The binder covers a long, helical surface of the exodeoxyribonuclease 7 small subunit from Cyanophyceae. Leucines, isoleucines and phenylalanines line this surface, with acidic and other polar side chains among them. The binder is a 77-residue miniprotein made of two helices joined by a loop. All structures and outcomes described here come from computational prediction, with no laboratory measurement behind them.

Target sequence: MPRQKKTPSLPDNWDYEETLVRIESITQQLEGGELSLAEVFDQFSEAVGALQQCDRFLQEKQKQAALLIETLVAEDEAP

Starting binder: SIEELEEMLENLEKAKRSLLEAAYIVVEAAEEETGFSPEEVEEQLEDIFDRQKERIEDLIELEEELRRLRRRRRRRR

Modelled complex:
């Protein structure tokens, strides 16, 4: 069965502020000093993944705004 | 809204400071076992945050442009 390789996509109920809170929770776990080395890398990877979700959200918003601007400009130029 | 975007930028900066401090400490402590430079990890994380800051600033500019275009259309029909 072929395995799809795809960029992480945002869940339907994903939220920007909640994701920043998750990153801060991970930061607190890292600073706690009770994690094994493997657990540290797992938590750090999760934090990086959460940051990439934030970037994708912002990028999608940029695309949406640019498309809407493009649409409004095209309507002004139509004969 | 622009106010929401400005709040997002402020919260992003706060998360940046917290994660960079923790990442530096953790990577430094594990440097001999992993070979990762704490300075390189910090720089890569900074690049991620700085790019997102630029995206939010761009969104503020786009929101202002949208407001100008919508105001022109309402006045014309």
């Amino acid at each position: 069965m072929p395995r799809q390789k795809k960029t992480p996509s945002l869940p339907d109920n994903w939220d920007y502020e909640e994701t920043l809170v998750r990153i801060e929770s991970i930061t607190q776990q890292l600073e706690g000093g009770e994690l094994s080395l493997a657990e540290v890398f797992d938590q750090f990877s999760e934090a990086v993944g959460a940051l990439q979700q934030c970037d994708r959200f912002l990028q999608e918003k940029q695309k949406q705004a640019a498309l809407l601007i493009e649409t409004l400009v095209a309507e002004d130029e139509a004969p | 809204s622009i106010e929401e975007l400005e709040e997002m930028l402020e919260n992003l900066e706060k998360a940046k400071r917290s994660l960079l401090e923790a990442a530096y400490i953790v990577v430094e402590a594990a440097e001999e076992e992993t070979g990762f430079s704490p300075e390189e990890v910090e720089e890569q994380l900074e690049d991620i945050f700085d790019r997102q800051k630029e995206r939010i600033e761009d969104l503020i500019e786009l929101e202002e442009e949208l407001r100008r275009l919508r105001r022109r259309r309402r006045r014309r029909r």

Binder helix 1 runs along the target from Y16 toward F44, and helix 2 continues past target L51 and D55 toward E75. Mutations always refer to the binder. Each mutant is built on, and compared with, the best design so far, called the baseline.

## Mutant 1

K14Q/A22I/R51D/R55E is strongly disfavored by the calculation. In helix 2, binder R51 and R55 both form salt bridges with target D55, and R55 also hydrogen bonds to target Q62. The acidic replacements lose these bonds, and E55 brings a negative charge close to the target aspartate. In helix 1, Q14 settles against target E24, and I22 trades target T27 for L30. Charge reversal is the likeliest cause, although the mutations are not tested separately.

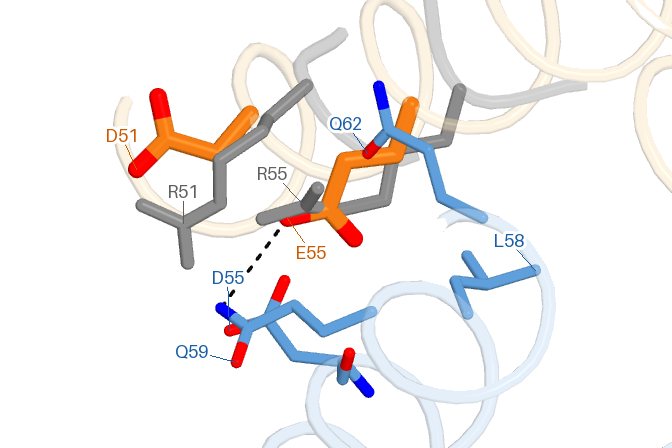
R55E and R51D beside target D55, L58, Q59 and Q62, with old side chains in gray, new ones in orange and target residues in blue. Throughout, dashed lines are the polar contacts of just the one model drawn; the text goes by what most predictions agree on, which may be fewer bonds.

## Mutant 2

K14H/S18W/T34L/R55T ranks far lower than the baseline. Binder H14 makes no lasting contact, W18 spreads across target E24 and T27, and L34 keeps the threonine's contact with target F41. Binder T55 still meets target L58 and Q62, but it is short and uncharged, and the arginine's salt bridge and hydrogen bond disappear. That loss plausibly contributes, as may the bulk of the tryptophan.

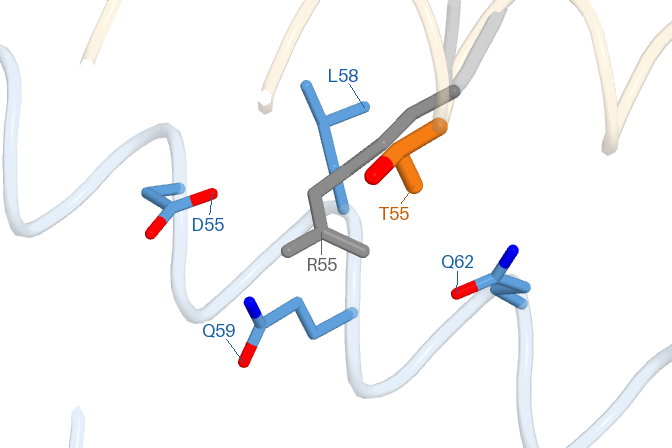
R55T with target D55, L58, Q59 and Q62.

## Mutant 3

L66I is predicted to be advantageous. This residue, in the later part of helix 2, lies against target L68 and I69, and isoleucine keeps those contacts while adding target A65. The two side chains are equal in size, but isoleucine branches closer to the backbone, which probably suits the shape of this nonpolar patch. L66I is carried forward in the new baseline.

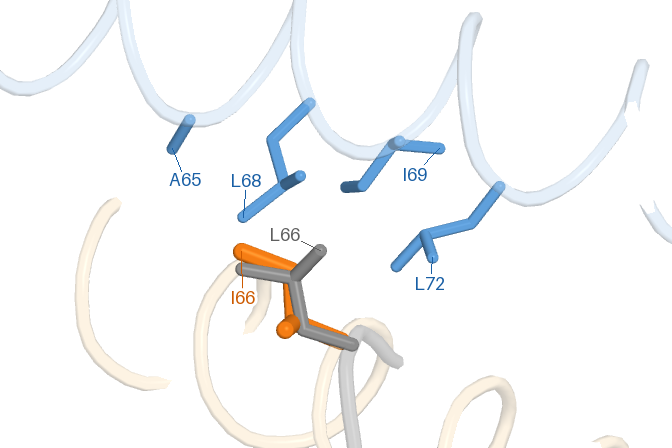
L66I with target A65, L68, I69 and L72.

## Mutant 4

N11R/L19F/A29L/R55Y scores below the baseline. Binder R11 stays against target E17 but lacks the asparagine's hydrogen bond, and position 29 remains clear of the target. Where binder L19 only grazes the surface, F19 rests on target I23, F44, A47 and L51. Binder Y55 preserves packing with target L58, Q59 and Q62 but gives up the bonds to D55 and Q62. The lost polar interactions may outweigh any benefit from the phenylalanine.

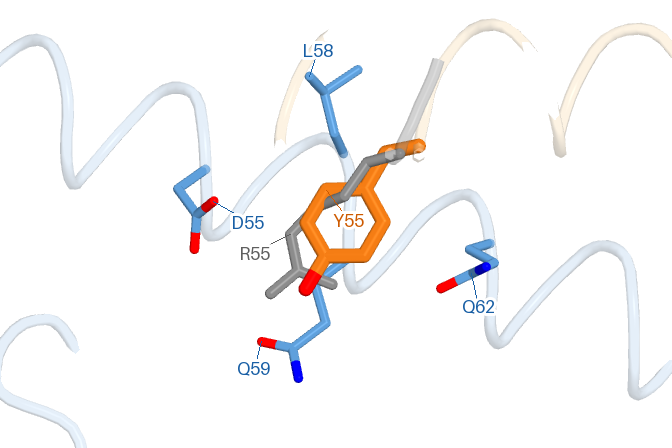
R55Y with target D55, L58, Q59 and Q62.

## Mutant 5

With V26I, predicted affinity is lower. Both side chains sit in helix 1 against target L30 and V40, so the contacts do not explain the result. One possibility is that valine already fills the space, leaving little room for an extra carbon.

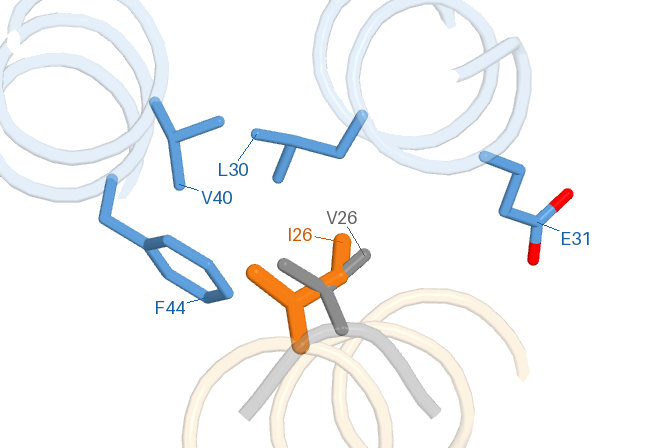
V26I with target L30, E31, V40 and F44.

## Mutant 6

E21R is predicted to be tolerated, ranking about level with the baseline. Binder E21, in helix 1, has no persistent partner on the target, and arginine only brushes target E31. A complementary charge apparently offers little at such a distance, and the mutation is not kept.

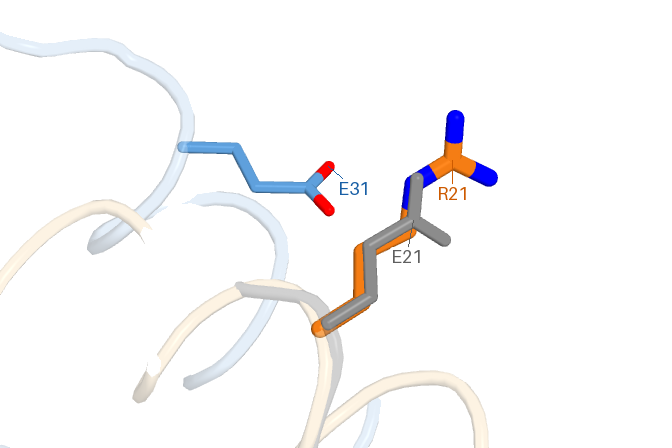
E21R with target E31.

## Mutant 7

K14R leaves the ranking essentially unchanged. The helix 1 lysine hardly reaches target E24, whereas arginine lies against it and forms a salt bridge. Elsewhere, binder E7 approaches the like-charged target E17, and binder F36 loses target F41. These shifts may cancel the gain, or the bridge may be worth little because water competes for both charges. The baseline retains K14.

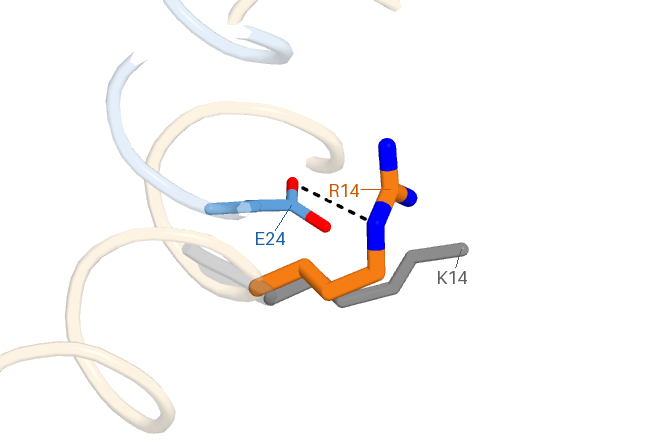
K14R with target E24.

## Mutant 8

S18A/L59R/I66V/L69I scores far below the baseline. The model cannot place this mutant reliably, so only the original contacts can be described. Binder S18 hydrogen bonds to target E24, which an alanine side chain cannot do. Along helix 2, L59 rests on target K61 and Q62, I66 on A65, L68 and I69, and L69 on L72 and V73. Arginine at 59 might repel the target lysine, while the other changes could loosen the packing, but no single cause can be assigned.

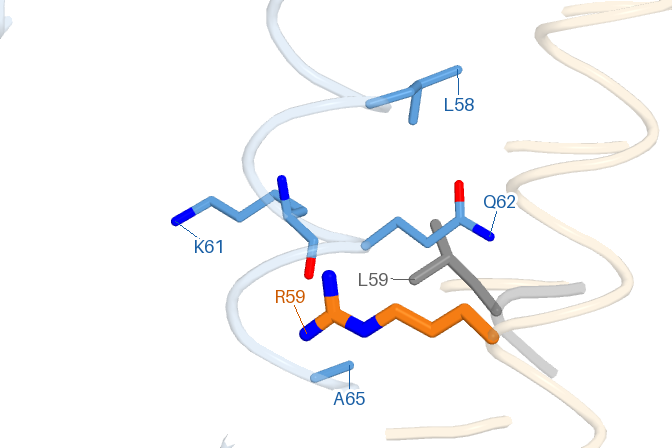
L59R with target L58, K61, Q62 and A65.

## Mutant 9

The calculation heavily disfavors L5G/K14R/E46N/Q52K, and it yields no dependable binding geometry. Binder L5 and E46 have no regular target contacts in the baseline, and K14R is neutral alone. Binder Q52, however, hydrogen bonds to the backbone of target L51 and lies against C54, D55 and L58. A charged lysine may fit poorly in that partly nonpolar site, and glycine at 5 could also destabilize helix 1.

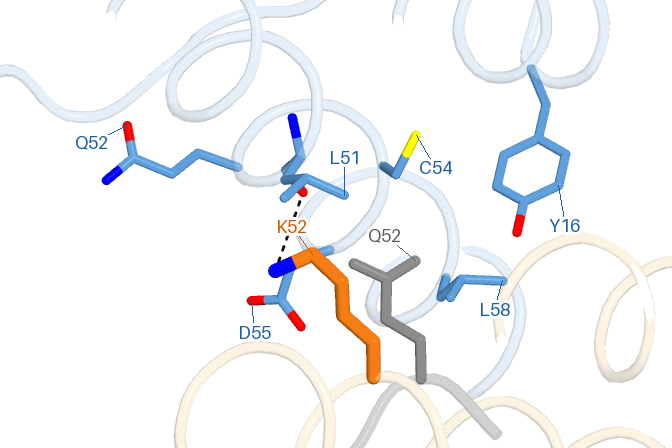
Q52K with target Y16, L51, Q52, C54, D55 and L58.

## Mutant 10

L19A ranks lower than the baseline. From helix 1, the leucine lightly touches target I23, T27, L30, A47 and L51, while alanine retains only a faint contact with T27. Even a loosely fitting side chain seems useful here, probably because it shields this largely hydrophobic hollow from water.

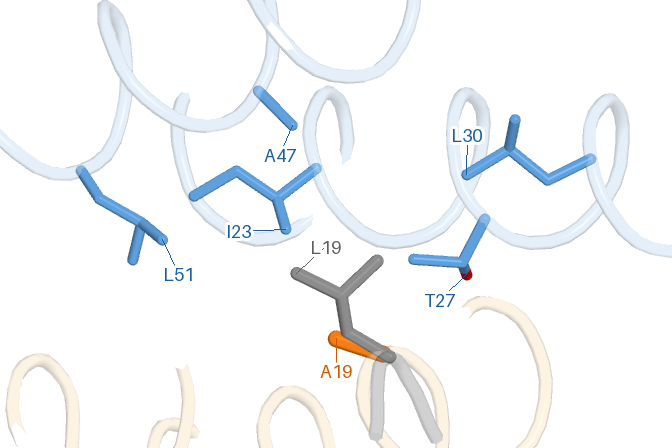
L19A with target I23, T27, L30, A47 and L51.

## Mutant 11

M8P/L12S/K14A/R73K is predicted to be very damaging. The mutated positions keep similar partners: binder P8 meets target Y16, S12 grazes Y16 and L20, and K73 keeps a salt bridge to E75, though A14 loses touch with E24. Other helix 1 contacts rearrange, and binder N11 loses its hydrogen bond to target E17. Proline cannot donate a backbone hydrogen bond and serine is a poorer helix former than leucine, so a distorted helix is a reasonable but unproven explanation.

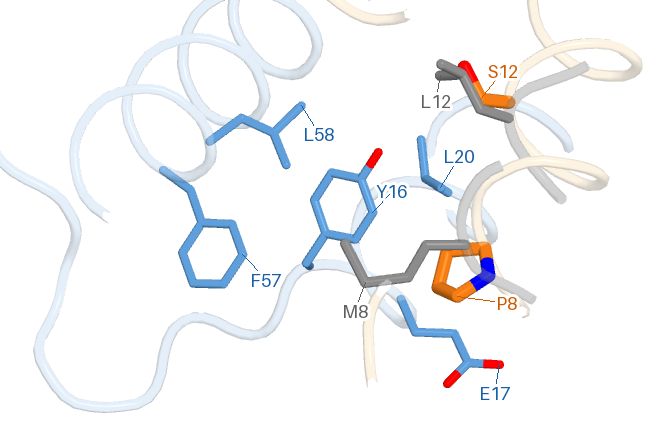
M8P and L12S with target Y16, E17, L20, F57 and L58.

## Mutant 12

For L19W/V27M/R55T/R72N, predicted affinity is much lower. Binder W19 packs broadly on target I23, T27, F44, A47 and L51. Meanwhile M27 loses the valine's contact with target F44, N72 gives up a marginal contact with target D76, and T55 again lacks the bonds to target D55 and Q62. With these losses alongside it, the result cannot show whether tryptophan itself is too large.

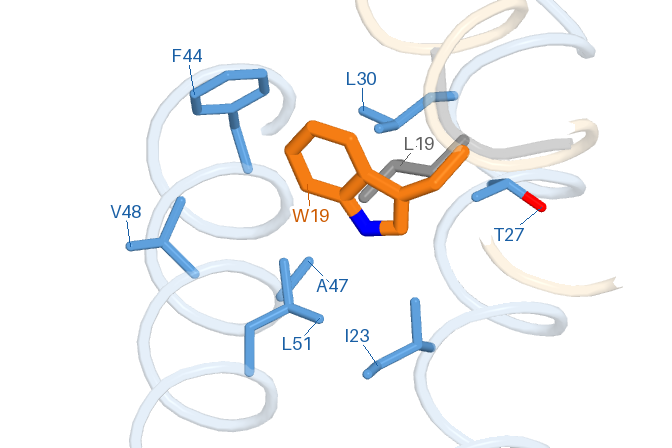
L19W with target I23, T27, L30, F44, A47, V48 and L51.

## Mutant 13

A15F ranks far lower than the baseline. Binder A15 makes a backbone hydrogen bond to target E24, which gives way to packing of the new ring on target L20 and E24. Along the same helix, binder N11, A22 and T34 lose their contacts with target E17, E31 and L37, respectively. The rigid ring may wedge helix 1 out of position in this baseline.

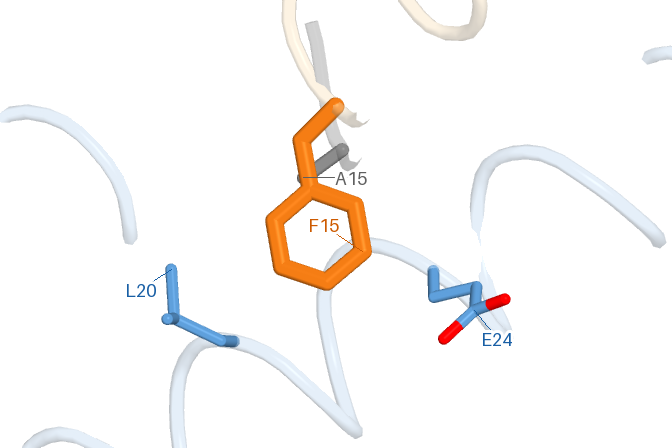
A15F with target L20 and E24.

## Mutant 14

On its own, N11R is disfavored by the calculation. Arginine replaces the asparagine's hydrogen bond to target E17 with a salt bridge, and binder L12 and K14 gain contacts with target L20 and E24. At the far end, binder I66 loses target A65. These changes do not clearly account for the decline, but they show that a new salt bridge need not improve a prediction.

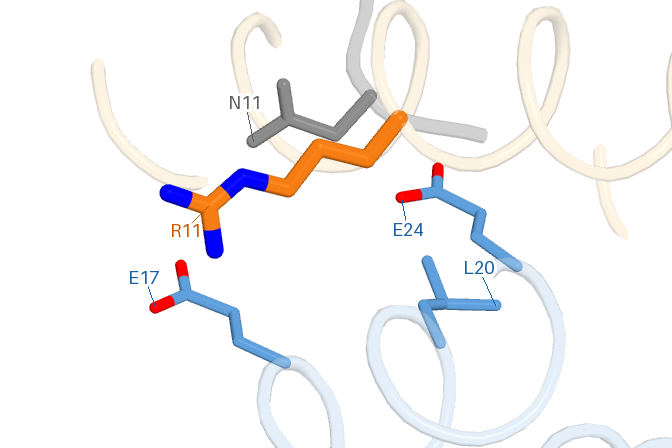
N11R with target E17, L20 and E24.

## Mutant 15

R55L scores well below the baseline, a large drop for one mutation. Leucine still lies on target L58 and Q59, but it can form neither the salt bridge to D55 nor the hydrogen bond to Q62. Binder I48 and T34 also lose target L51 and L37. This mutant isolates position 55 and agrees with the glutamate, threonine and tyrosine variants: packing alone does not appear to replace arginine's charged, hydrogen-bonding tip.

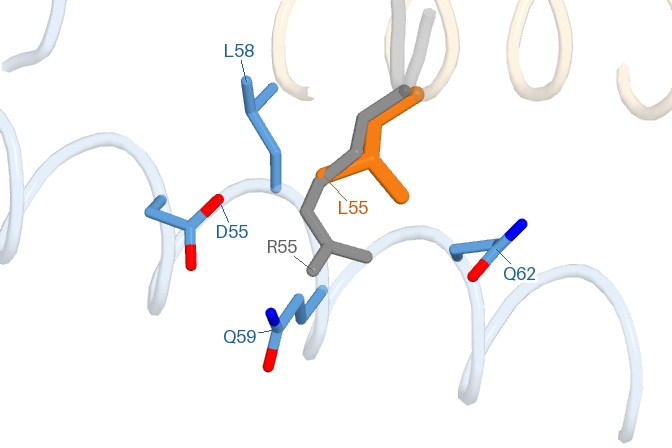
R55L with target D55, L58, Q59 and Q62.

## Mutant 16

V26E/F36W/L45I/I66L is predicted to be highly damaging. Binder E26 loses target V40 and places a carboxylate against target L30. In the loop, W36 reaches target F44 as well as F41, and I45 in helix 2 also closes on F44. I66L undoes the earlier gain and gives up target A65. That reversal and the cost of a charge in a nonpolar site probably both contribute.

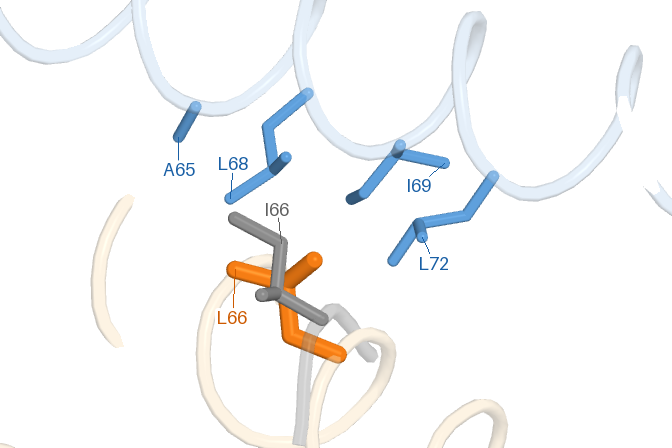
I66L with target A65, L68, I69 and L72.

## Mutant 17

A15L/L19F/I48L/Q52M is favored by the calculation, and all four mutations enter the baseline. Binder L15 exchanges the backbone bond to target E24 for packing on L20, I23 and E24, while F19 fills the hollow formed by target I23, F44, A47 and L51. In helix 2, L48 keeps target L51 and adds D55. Binder M52 loses the glutamine's hydrogen bond but stays against target C54, D55 and L58.

Better hydrophobic packing probably underlies the gain, though no one mutation can take the credit. Leucine at 15 may adapt where phenylalanine cannot. L19F also appears in the lower-ranking mutant 4, but here binder N11 and R55 are intact.

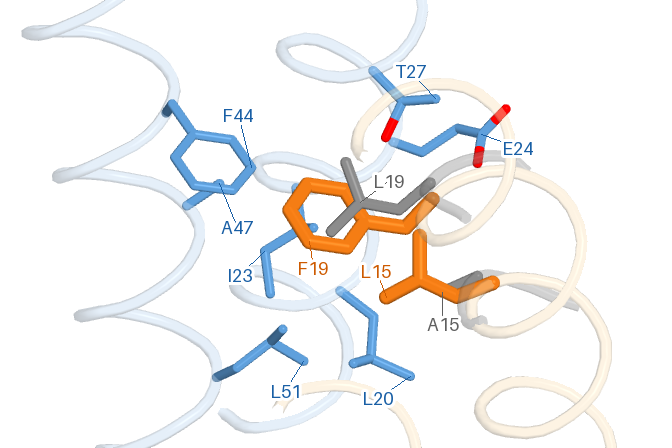
L19F and A15L with target L20, I23, E24, T27, F44, A47 and L51.

## The resulting design

The best design overall is A15L/L19F/I48L/Q52M/L66I. It ranks far higher than the starting binder, and its interface is predicted with confidence.

Final binder: SIEELEEMLENLEKLKRSFLEAAYIVVEAAEEETGFSPEEVEEQLEDLFDRMKERIEDLIELEEEIRRLRRRRRRRR

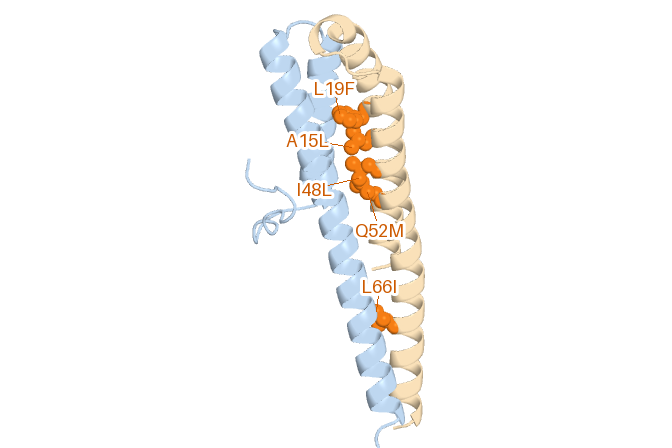
The final complex, with the target in pale blue, the binder in pale orange and side chains that differ from the start as orange spheres.

## What the target asks of a binder

The predictions favor closely fitted hydrophobic packing, supported by a few specific polar residues. Among these, binder position 55 has the clearest preference, for an arginine that pairs with target D55 and hydrogen bonds to Q62. Binder R51 shares that aspartate, and asparagine is preferred to arginine at 11, opposite target E17.

Single mutations support isoleucine at binder position 66 against target A65, L68 and I69, valine at 26 against target L30 and V40, and more bulk than alanine at 19. Binder L15, F19, L48 and M52 are favored as a set, covering the target from L20 and I23 across F44 and L51 to L58.

The calculations argue against replacing binder R55, putting phenylalanine at 15 or enlarging V26 to isoleucine. Combined mutants suggest, less firmly, avoiding acidic residues near target D55, charges at binder positions 26, 52 and 59, and proline or glycine early in helix 1. Arginines at the peripheral binder positions 14 and 21 bring no predicted gain.